# What a two-helix minibinder needs on a polymerase beta domain

Our target is a DNA polymerase beta domain protein region from Bacteria, 71 residues long: MRVFGSVARGESDEKSDVDFLVDLEPGRTLFDLSGLLLDLERVLEAPVDVVTERGLRPRVRARVLAEAVTL

The starting design is a minibinder of 76 residues: EPTHIIRYNVRGQSDAEISQYIFDQLALPIDSASEILRILAELHRIIDAGEERAVVQFNKRVRMDFDRGVVTIIVN

Co-folded model of the target and the binder:
Amino acid sequence: MRVFGSVARGESDEKSDVDFLVDLEPGRTLFDLSGLLLDLERVLEAPVDVVTERGLRPRVRARVLAEAVTL
Amino acid sequence: EPTHIIRYNVRGQSDAEISQYIFDQLALPIDSASEILRILAELHRIIDAGEERAVVQFNKRVRMDFDRGVVTIIVN
């Protein structure tokens, strides 16, 4: 699991969404990913966005992968 | 304006089949993967709870009805 966007760049504030880049492991479903989204929001008490590498648009893929930080 | 209607019988289907199908169908009218995942989370909760019938209005645009294994999602 990786973080990207304003948090990964050190530019976040209290109102910023936290952007996560997540890949499904074998044997996991999109229901599991939906549960992760809700769990992250509960823990962080902040808005969370979740994106898969496959779901990244081609225009932003290189930038997001370059700035993403492993947690 | 076009309304997207998704109807799917979850009976006899795996979690992988259900979640992938509903995600792919919602991705046609909905651009935000996180919005789609929030809808999926509620569907998963309904299925896991064994609820026979549920109605959820997510926002002005998206409504989900569940009735005895058949999910209907309307996106305006």

It sits on the target with two helices. On helix 1, binder Asp15, Ile18 and Ser19 lie against target Phe31, and Ser19 also hydrogen-bonds through its side chain to the backbone of target Leu30, which Phe23 touches too. On helix 2, binder Leu37 nestles among target Leu33, Ser34, Leu37 and Val50. Around it, binder Ser34 hydrogen-bonds to target Asp49, and binder Arg38 forms a salt bridge with target Glu41. Leu40, Leu43 and His44 of the binder return to target Phe31.

Everything that follows, poses and rankings alike, is computed by a structure prediction model; nothing here has been measured, and whether any of these designs binds is unknown.

## 1. Q20F/L37K/I47F

The first mutant changes one residue on helix 1 and two on helix 2, and it ranks far lower than the starting design, which remains the current lead. Before the edits, binder Leu37 fills a greasy patch, while Gln20 and Ile47 only graze target Leu30 and Phe31. Afterward the model commits to no trustworthy pose, so there are no new contacts to read. A lysine charge placed among leucines is a plausible problem, but the three edits can't be separated here.

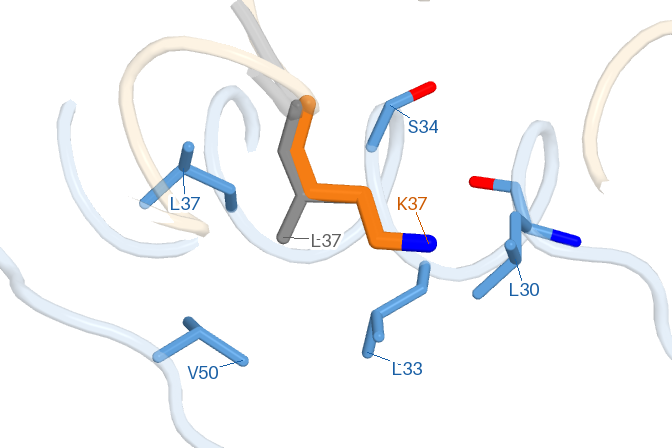
L37K laid onto the starting design's pose, with the old side chain gray, the new one orange and the target's residues, among them Leu33, Leu37 and Val50, blue. Throughout, dashed lines are the polar contacts of just the one model drawn; only those that persist from model to model count as bonds in the text.

## 2. D15K/A33N/H44E

Here helix 1 gets D15K and helix 2 gets A33N and H44E. Together they score above the starting design, and this mutant becomes the current lead. Binder residues 15 and 44 lie against target Phe31 both before and after. The clearer change is at 33: Ala33 just brushes target Val50, whereas the Asn33 side chain hydrogen-bonds to the backbone of Val50 and rests on Val51. Asparagine's polar amide probably suits this strand, though the gain belongs to all three edits.

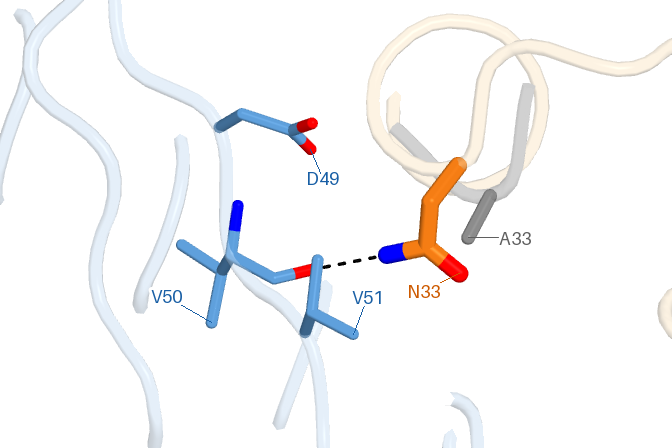
A33N on the binder, beside target Asp49, Val50 and Val51.

## 3. L37K

Now L37K comes alone, on helix 2, and it is expected to hurt badly; the current lead stays. Lys37 still lies against target Leu33, Ser34 and Leu37, and it even gains a salt bridge with target Asp49. Elsewhere, though, hydrogen bonds disappear: from binder Ser19 to the backbone of target Leu30, from Asn33 to the backbone of Val50, and from the backbone of binder Ser34 to Asp49. The likely reason is that a charged side chain fits poorly among leucines, and one salt bridge doesn't make up for it.

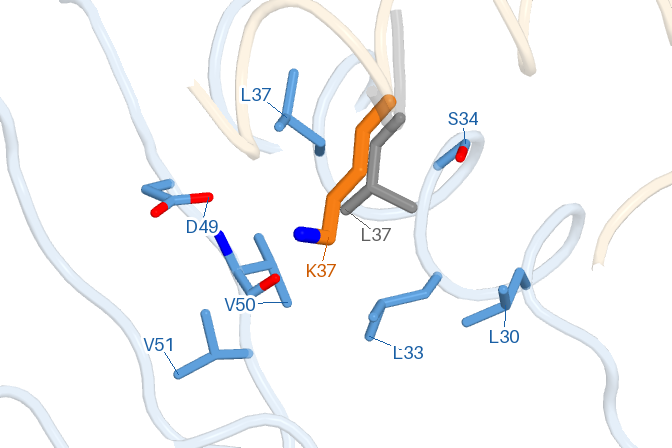
L37K on the binder, with target Leu33, Ser34, Leu37 and Asp49 among the residues drawn.

## 4. N33E/S34V

Two neighbors at the start of the helix 2 contact, N33E and S34V, change together, and the mutant ranks lower than the current lead, which carries on. Asn33 gives up its hydrogen bond to the backbone of target Val50, and Glu33 merely skims Val50, Val51 and Gly55. Binder Ser34 loses its backbone hydrogen bond to target Asp49; Val34 touches Asp49 and target Leu37 instead. Lost polar contacts fit the drop, but which edit costs more is open.

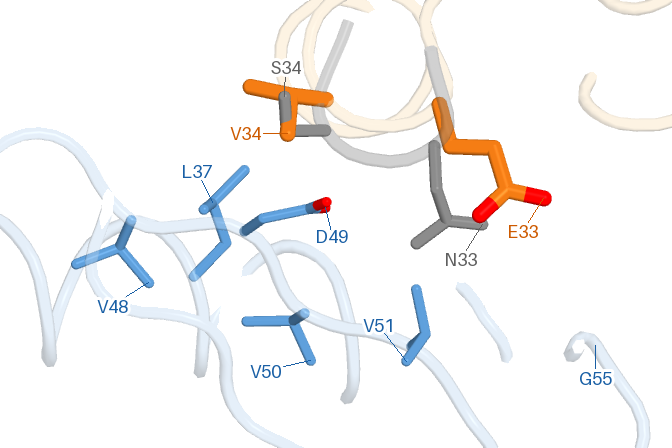
N33E and S34V on the binder, near target Asp49, Val50, Val51 and Gly55.

## 5. I6V/K15D/N33A

This mutant combines I6V on strand 1, K15D on helix 1 and N33A on helix 2. Positions 15 and 33 thereby return to their starting residues, and the result scores below the current lead, which is kept. Residue 6 has no lasting contact with the target in either version, and residue 15 stays against target Phe31. Ala33 loses the side-chain hydrogen bond to the backbone of Val50, since it has no polar group to make one. That may explain part of the fall, although the three edits arrive together.

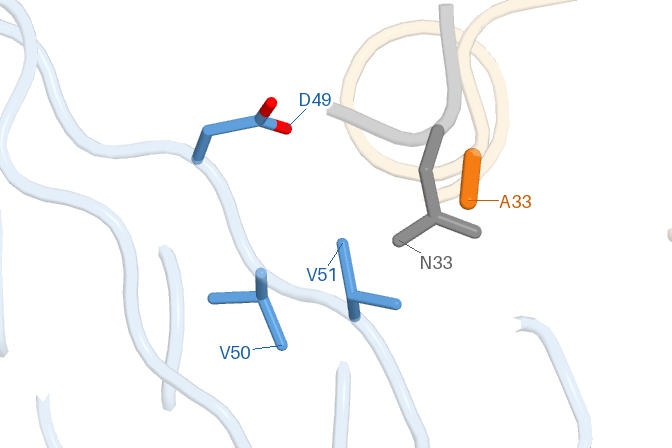
N33A on the binder, beside target Asp49, Val50 and Val51.

## 6. A27M/N76Q

Next come A27M, on helix 1, and N76Q, in the loop at the far end of the chain. The pair ranks higher, and this mutant is the new current lead. Ala27 has no lasting target contact; Met27 lies against target Arg57 and hydrogen-bonds to it through its backbone, as does binder Ile30. Residue 76 touches nothing on the target before or after. Methionine's longer side chain offers more surface to Arg57, which is a reasonable guess at the benefit, but N76Q isn't tested apart from it.

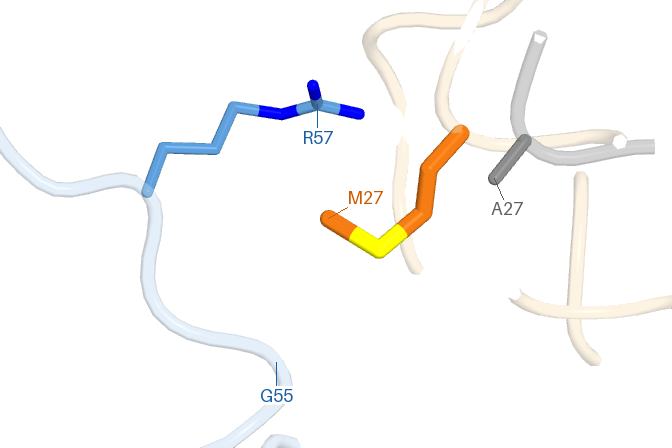
A27M on the binder, beside target Gly55 and Arg57.

## 7. D31S/L37I/L40A

D31S lies in the loop between the helices, while L37I and L40A are on helix 2. With all three, the mutant is expected to do far worse than the current lead, which holds its place. Ser31 keeps the backbone hydrogen bond to target Arg57. Ile37 still meets target Leu33, Ser34, Leu37 and Val50 but loses its backbone hydrogen bond to Ser34. Ala40 keeps Phe31 and lets go of Leu30, as one might expect from so small a side chain. No single edit can be blamed.

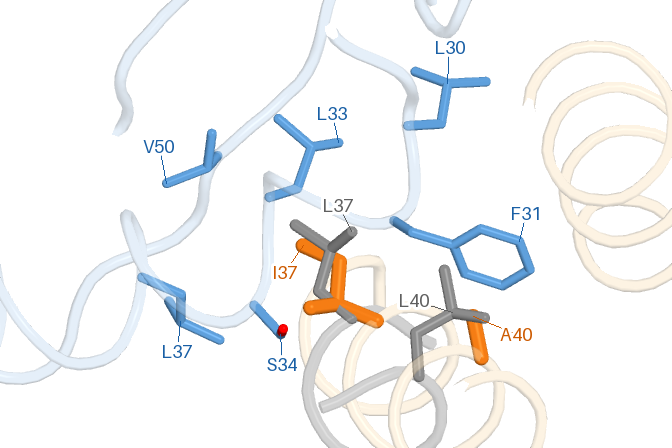
L37I and L40A on the binder, among target Leu30, Phe31, Leu33 and Val50.

## 8. S19T/R38L

One edit per helix this time, S19T on the first and R38L on the second, and the mutant scores far below the current lead, which stays. Thr19 remains against target Leu30 and Phe31, yet the side-chain hydrogen bond to the backbone of Leu30 is gone. Leu38 swaps the salt bridge with target Glu41 for greasy contact with target Leu37 and Leu38. Leucine can't answer Glu41's charge, which probably contributes, but the shares of the two edits are unknown.

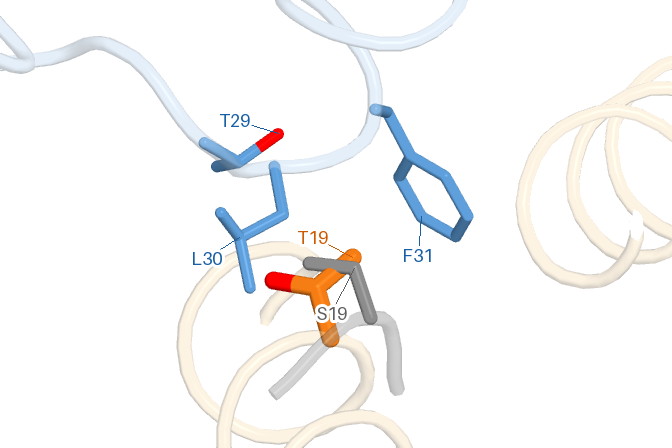
S19T on the binder, beside target Thr29, Leu30 and Phe31.

## 9. A16I/L40H

A16I sits on helix 1 and L40H on helix 2; combined, they rank lower than the current lead, so nothing is carried forward. Ile16 settles against target Thr29, which Ala16 only grazed. His40 touches target Leu30 and Phe31 just as Leu40 did. Meanwhile binder Ser34 loses its contacts with target Leu37 and Asp49. Histidine is more polar than leucine and may suit this greasy spot less well, though the contact list alone doesn't settle it.

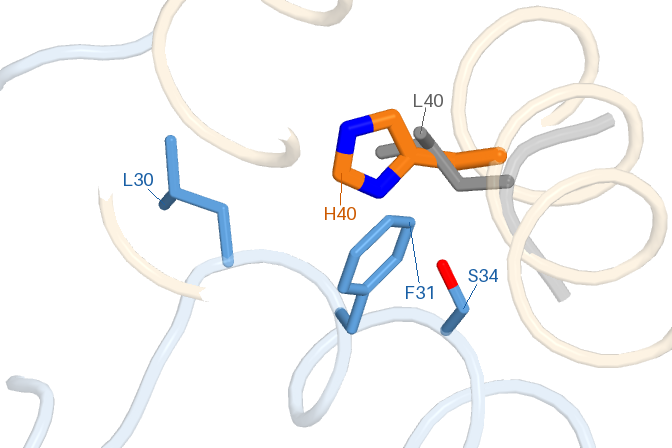
L40H on the binder, beside target Leu30, Phe31 and Ser34.

## 10. F23Y

A lone edit on helix 1, F23Y, is expected to help, and this mutant becomes the current lead. Phe23 rests on target Leu30. Tyr23 keeps that contact and adds target Gly55, while binder Ser34 lets go of target Leu37. Tyrosine retains the aromatic ring and adds a polar hydroxyl, so the extra reach toward Gly55 is a fair inference for the gain. No hydrogen bond from that hydroxyl to the target appears.

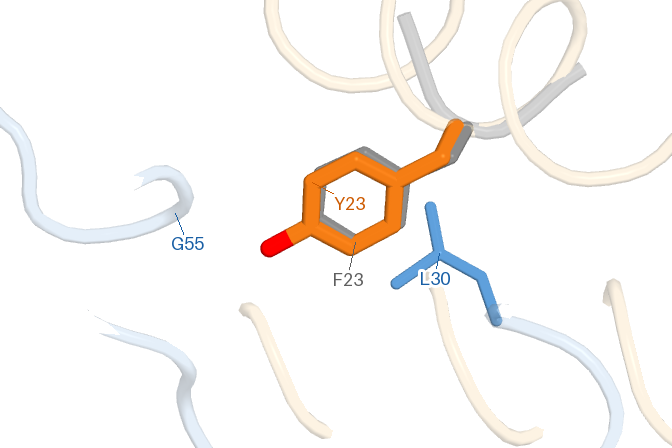
F23Y on the binder, beside target Leu30 and Gly55.

## 11. A16R/L37S

With A16R on helix 1 and L37S on helix 2, the mutant falls far below the current lead, which remains in place. Arg16 gains a side-chain hydrogen bond to the backbone of target Arg28. Ser37, by contrast, keeps only target Ser34 and gives up Leu33, Leu37 and Val50. Binder Asn33 also loses its hold on Asp49 and on the backbone of Val50. Serine is small and polar, so it likely leaves the greasy patch poorly filled, but A16R may add to the damage.

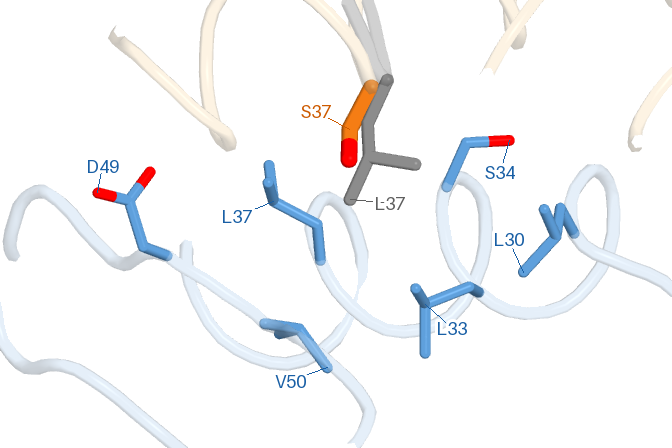
L37S on the binder, among target Leu33, Ser34, Leu37 and Val50.

## 12. E44D

On helix 2, E44D makes next to no difference: the mutant ranks level with the current lead, which is retained. Glu44 lies against target Phe31, and so does Asp44. The two side chains carry the same charge and differ only by a little length, which is probably why the model hardly distinguishes them.

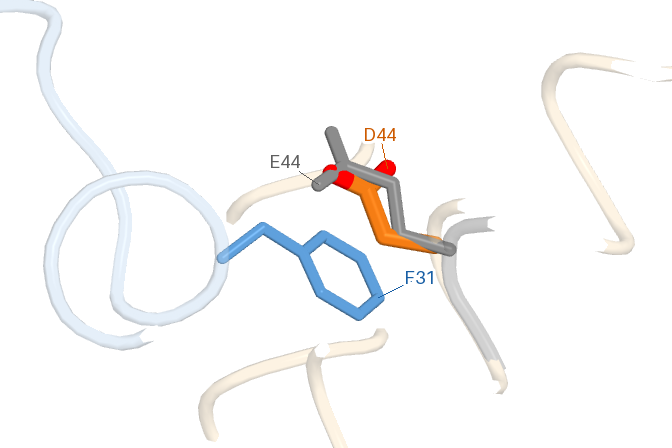
E44D on the binder, beside target Phe31.

## 13. Y23S/L40M/I47M

Y23S is on helix 1; L40M and I47M are on helix 2. As a set they score below the current lead, which stays. Ser23 only skims target Leu30 and no longer reaches Gly55, and the nearby salt bridge between binder Asp24 and target Arg54 is lost. Met40 holds on to Leu30 and Phe31, and Met47 makes a firmer contact with Phe31 than Ile47 did. The missing aromatic ring at 23 is the likeliest cost, though the set is never split.

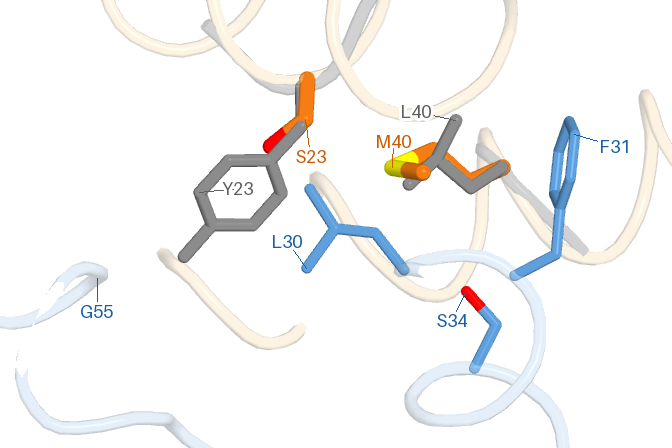
Y23S and L40M on the binder, with target Leu30, Phe31 and Gly55 among the residues drawn.

## 14. L37Q

Binder position 37 changes alone again, now as L37Q, and the mutant ranks lower than the current lead, which is kept. Gln37 stays against target Leu33, Ser34 and Leu37 but leaves Val50. In exchange it hydrogen-bonds to target Ser34 through both its backbone and its side chain. Those bonds don't rescue it, which suggests that this greasy pocket rewards a nonpolar side chain more than added polar contacts.

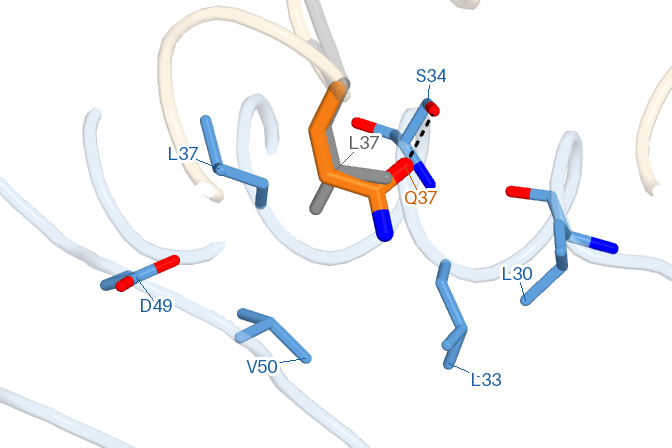
L37Q on the binder, among target Leu33, Ser34, Leu37 and Val50.

## 15. M27L/I30L

M27L, on helix 1, and I30L, in the loop that follows, are expected to hurt as a pair, and the current lead survives. Met27 and Ile30 both hydrogen-bond to target Arg57 through their backbones, and Met27 also lies against it. Leu27 and Leu30 keep none of this, and binder Asp31 loses its backbone bond to Arg57 as well. The lost grip on Arg57 fits the lower rank. Why such similar nonpolar side chains let it go, the contacts don't say.

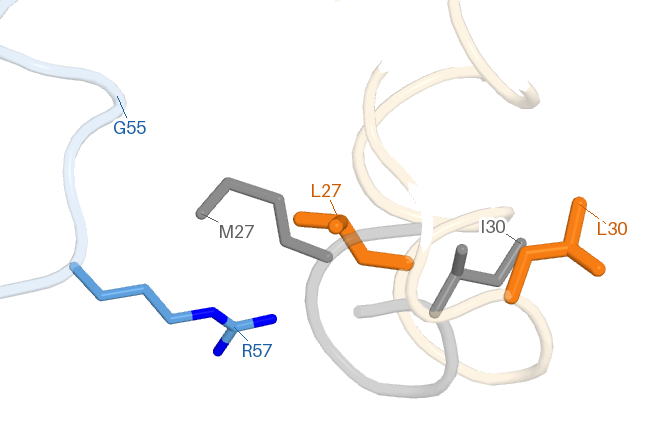
M27L and I30L on the binder, beside target Gly55 and Arg57.

## 16. K15F/L40K

K15F on helix 1 joins L40K on helix 2, and the mutant ranks far below the current lead, which stands. Lys15 had been against target Phe31, and Leu40 against Leu30 and Phe31. With the edits, the model no longer offers a pose worth trusting, so the new side chains can't be read. A charge at 40, facing greasy residues, is a plausible culprit, but K15F is not cleared.

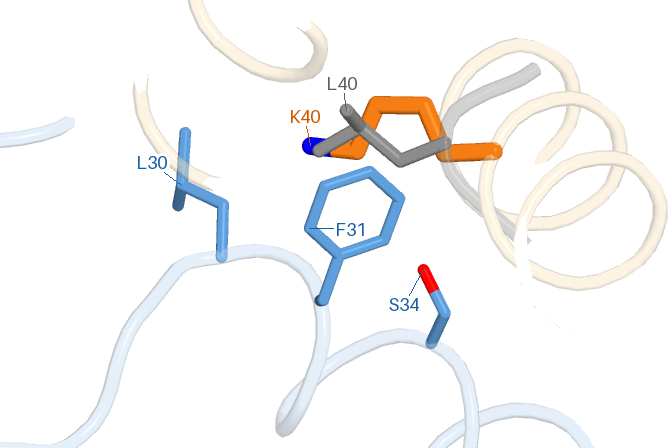
L40K on the binder, beside target Leu30, Phe31 and Ser34.

## 17. K15E/R38I

K15E and R38I, one on each helix, remove two positive charges, and the mutant is expected to fare far worse; the current lead is unchanged. Lys15 lay against target Phe31, and Arg38 held target Glu41 in a salt bridge. Again the predicted pose is too uncertain to interpret. Isoleucine can't form that salt bridge, which may matter, but the two edits can't be told apart.

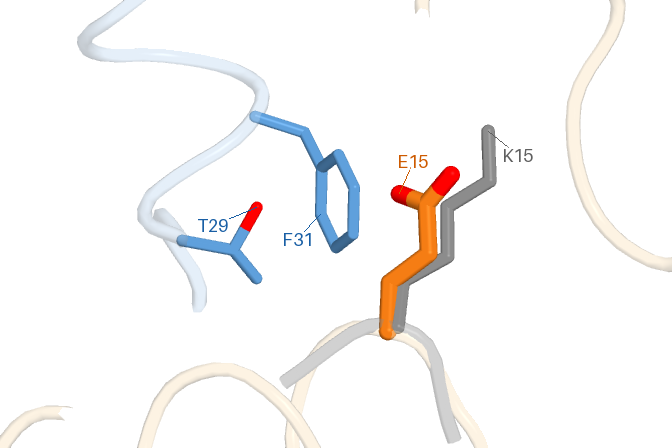
K15E on the binder, beside target Thr29 and Phe31.

## 18. K15E/S19H/E44P

K15E and S19H fall on helix 1 and E44P on helix 2, and together they score far below the current lead, which is left as it was. Glu15 has no lasting contact with the target. His19 still touches target Phe31 but loses Leu30 and the hydrogen bond to its backbone. Pro44 remains against Phe31, while binder Ile18 and Leu40 pull away from it. Proline tends to disrupt helices, so E44P may contribute, though the mutant doesn't isolate it.

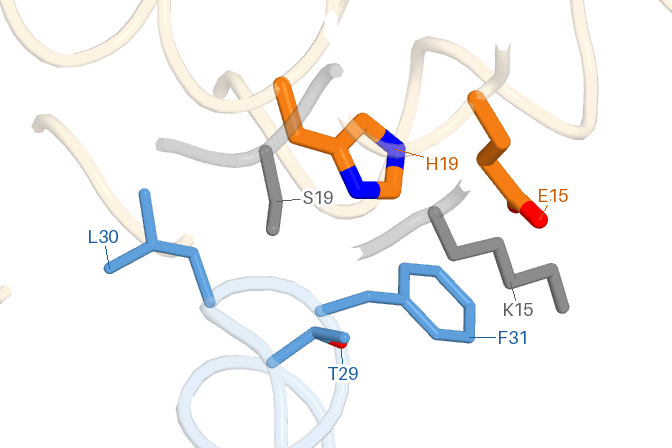
K15E and S19H on the binder, beside target Thr29, Leu30 and Phe31.

## The final design

The overall best is the lead set by F23Y, which also carries D15K, A33N, H44E, A27M and N76Q. It ranks far higher than the starting design: EPTHIIRYNVRGQSKAEISQYIYDQLMLPIDSNSEILRILAELERIIDAGEERAVVQFNKRVRMDFDRGVVTIIVQ

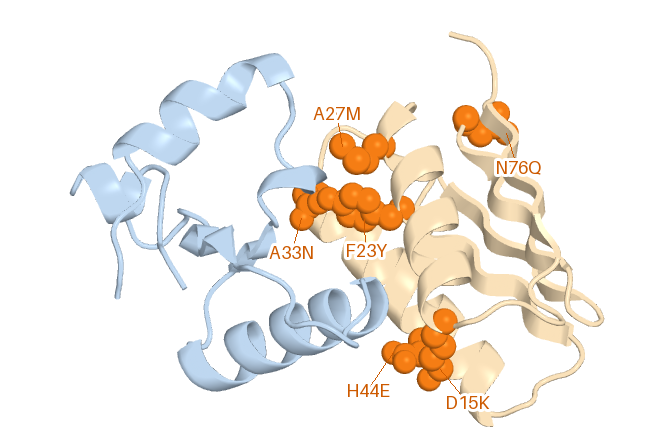
The whole final complex, with the target pale blue, the binder pale orange and the side chains that differ from the start shown as orange spheres.

## What this target wants from a binder

The predictions favor a nonpolar side chain at binder position 37, at the center of helix 2, facing target Leu33, Leu37 and Val50. This is the best-supported lesson: lysine and glutamine each rank lower when tested alone. Serine and isoleucine also appear in losing mutants, but in company, so leucine's edge over isoleucine is unproven.

Around target Leu30 and Phe31, they favor leucine at binder 40. Alanine, histidine, methionine and lysine all sit in lower-ranked mutants, though never alone. At 23, tyrosine beats phenylalanine in a clean comparison, and serine appears only in a losing set. At 44, glutamate and aspartate are interchangeable; proline is a risk.

Polar partners matter at the edges. Asparagine at 33 suits the strand at target Asp49, Val50 and Val51, serine at 19 reaches the backbone of Leu30, and arginine at 38 pairs with Glu41. Replacements at these positions always come with other edits, so the support is consistent but shared. The same goes for lysine at 15 and for methionine at 27, beside target Arg57.

What to avoid, then, is placing charged or polar groups in the leucine patch on the strength of one new bond, or giving up the polar contacts around it. A gained contact doesn't guarantee a higher rank, and all of this remains a forecast until someone measures binding.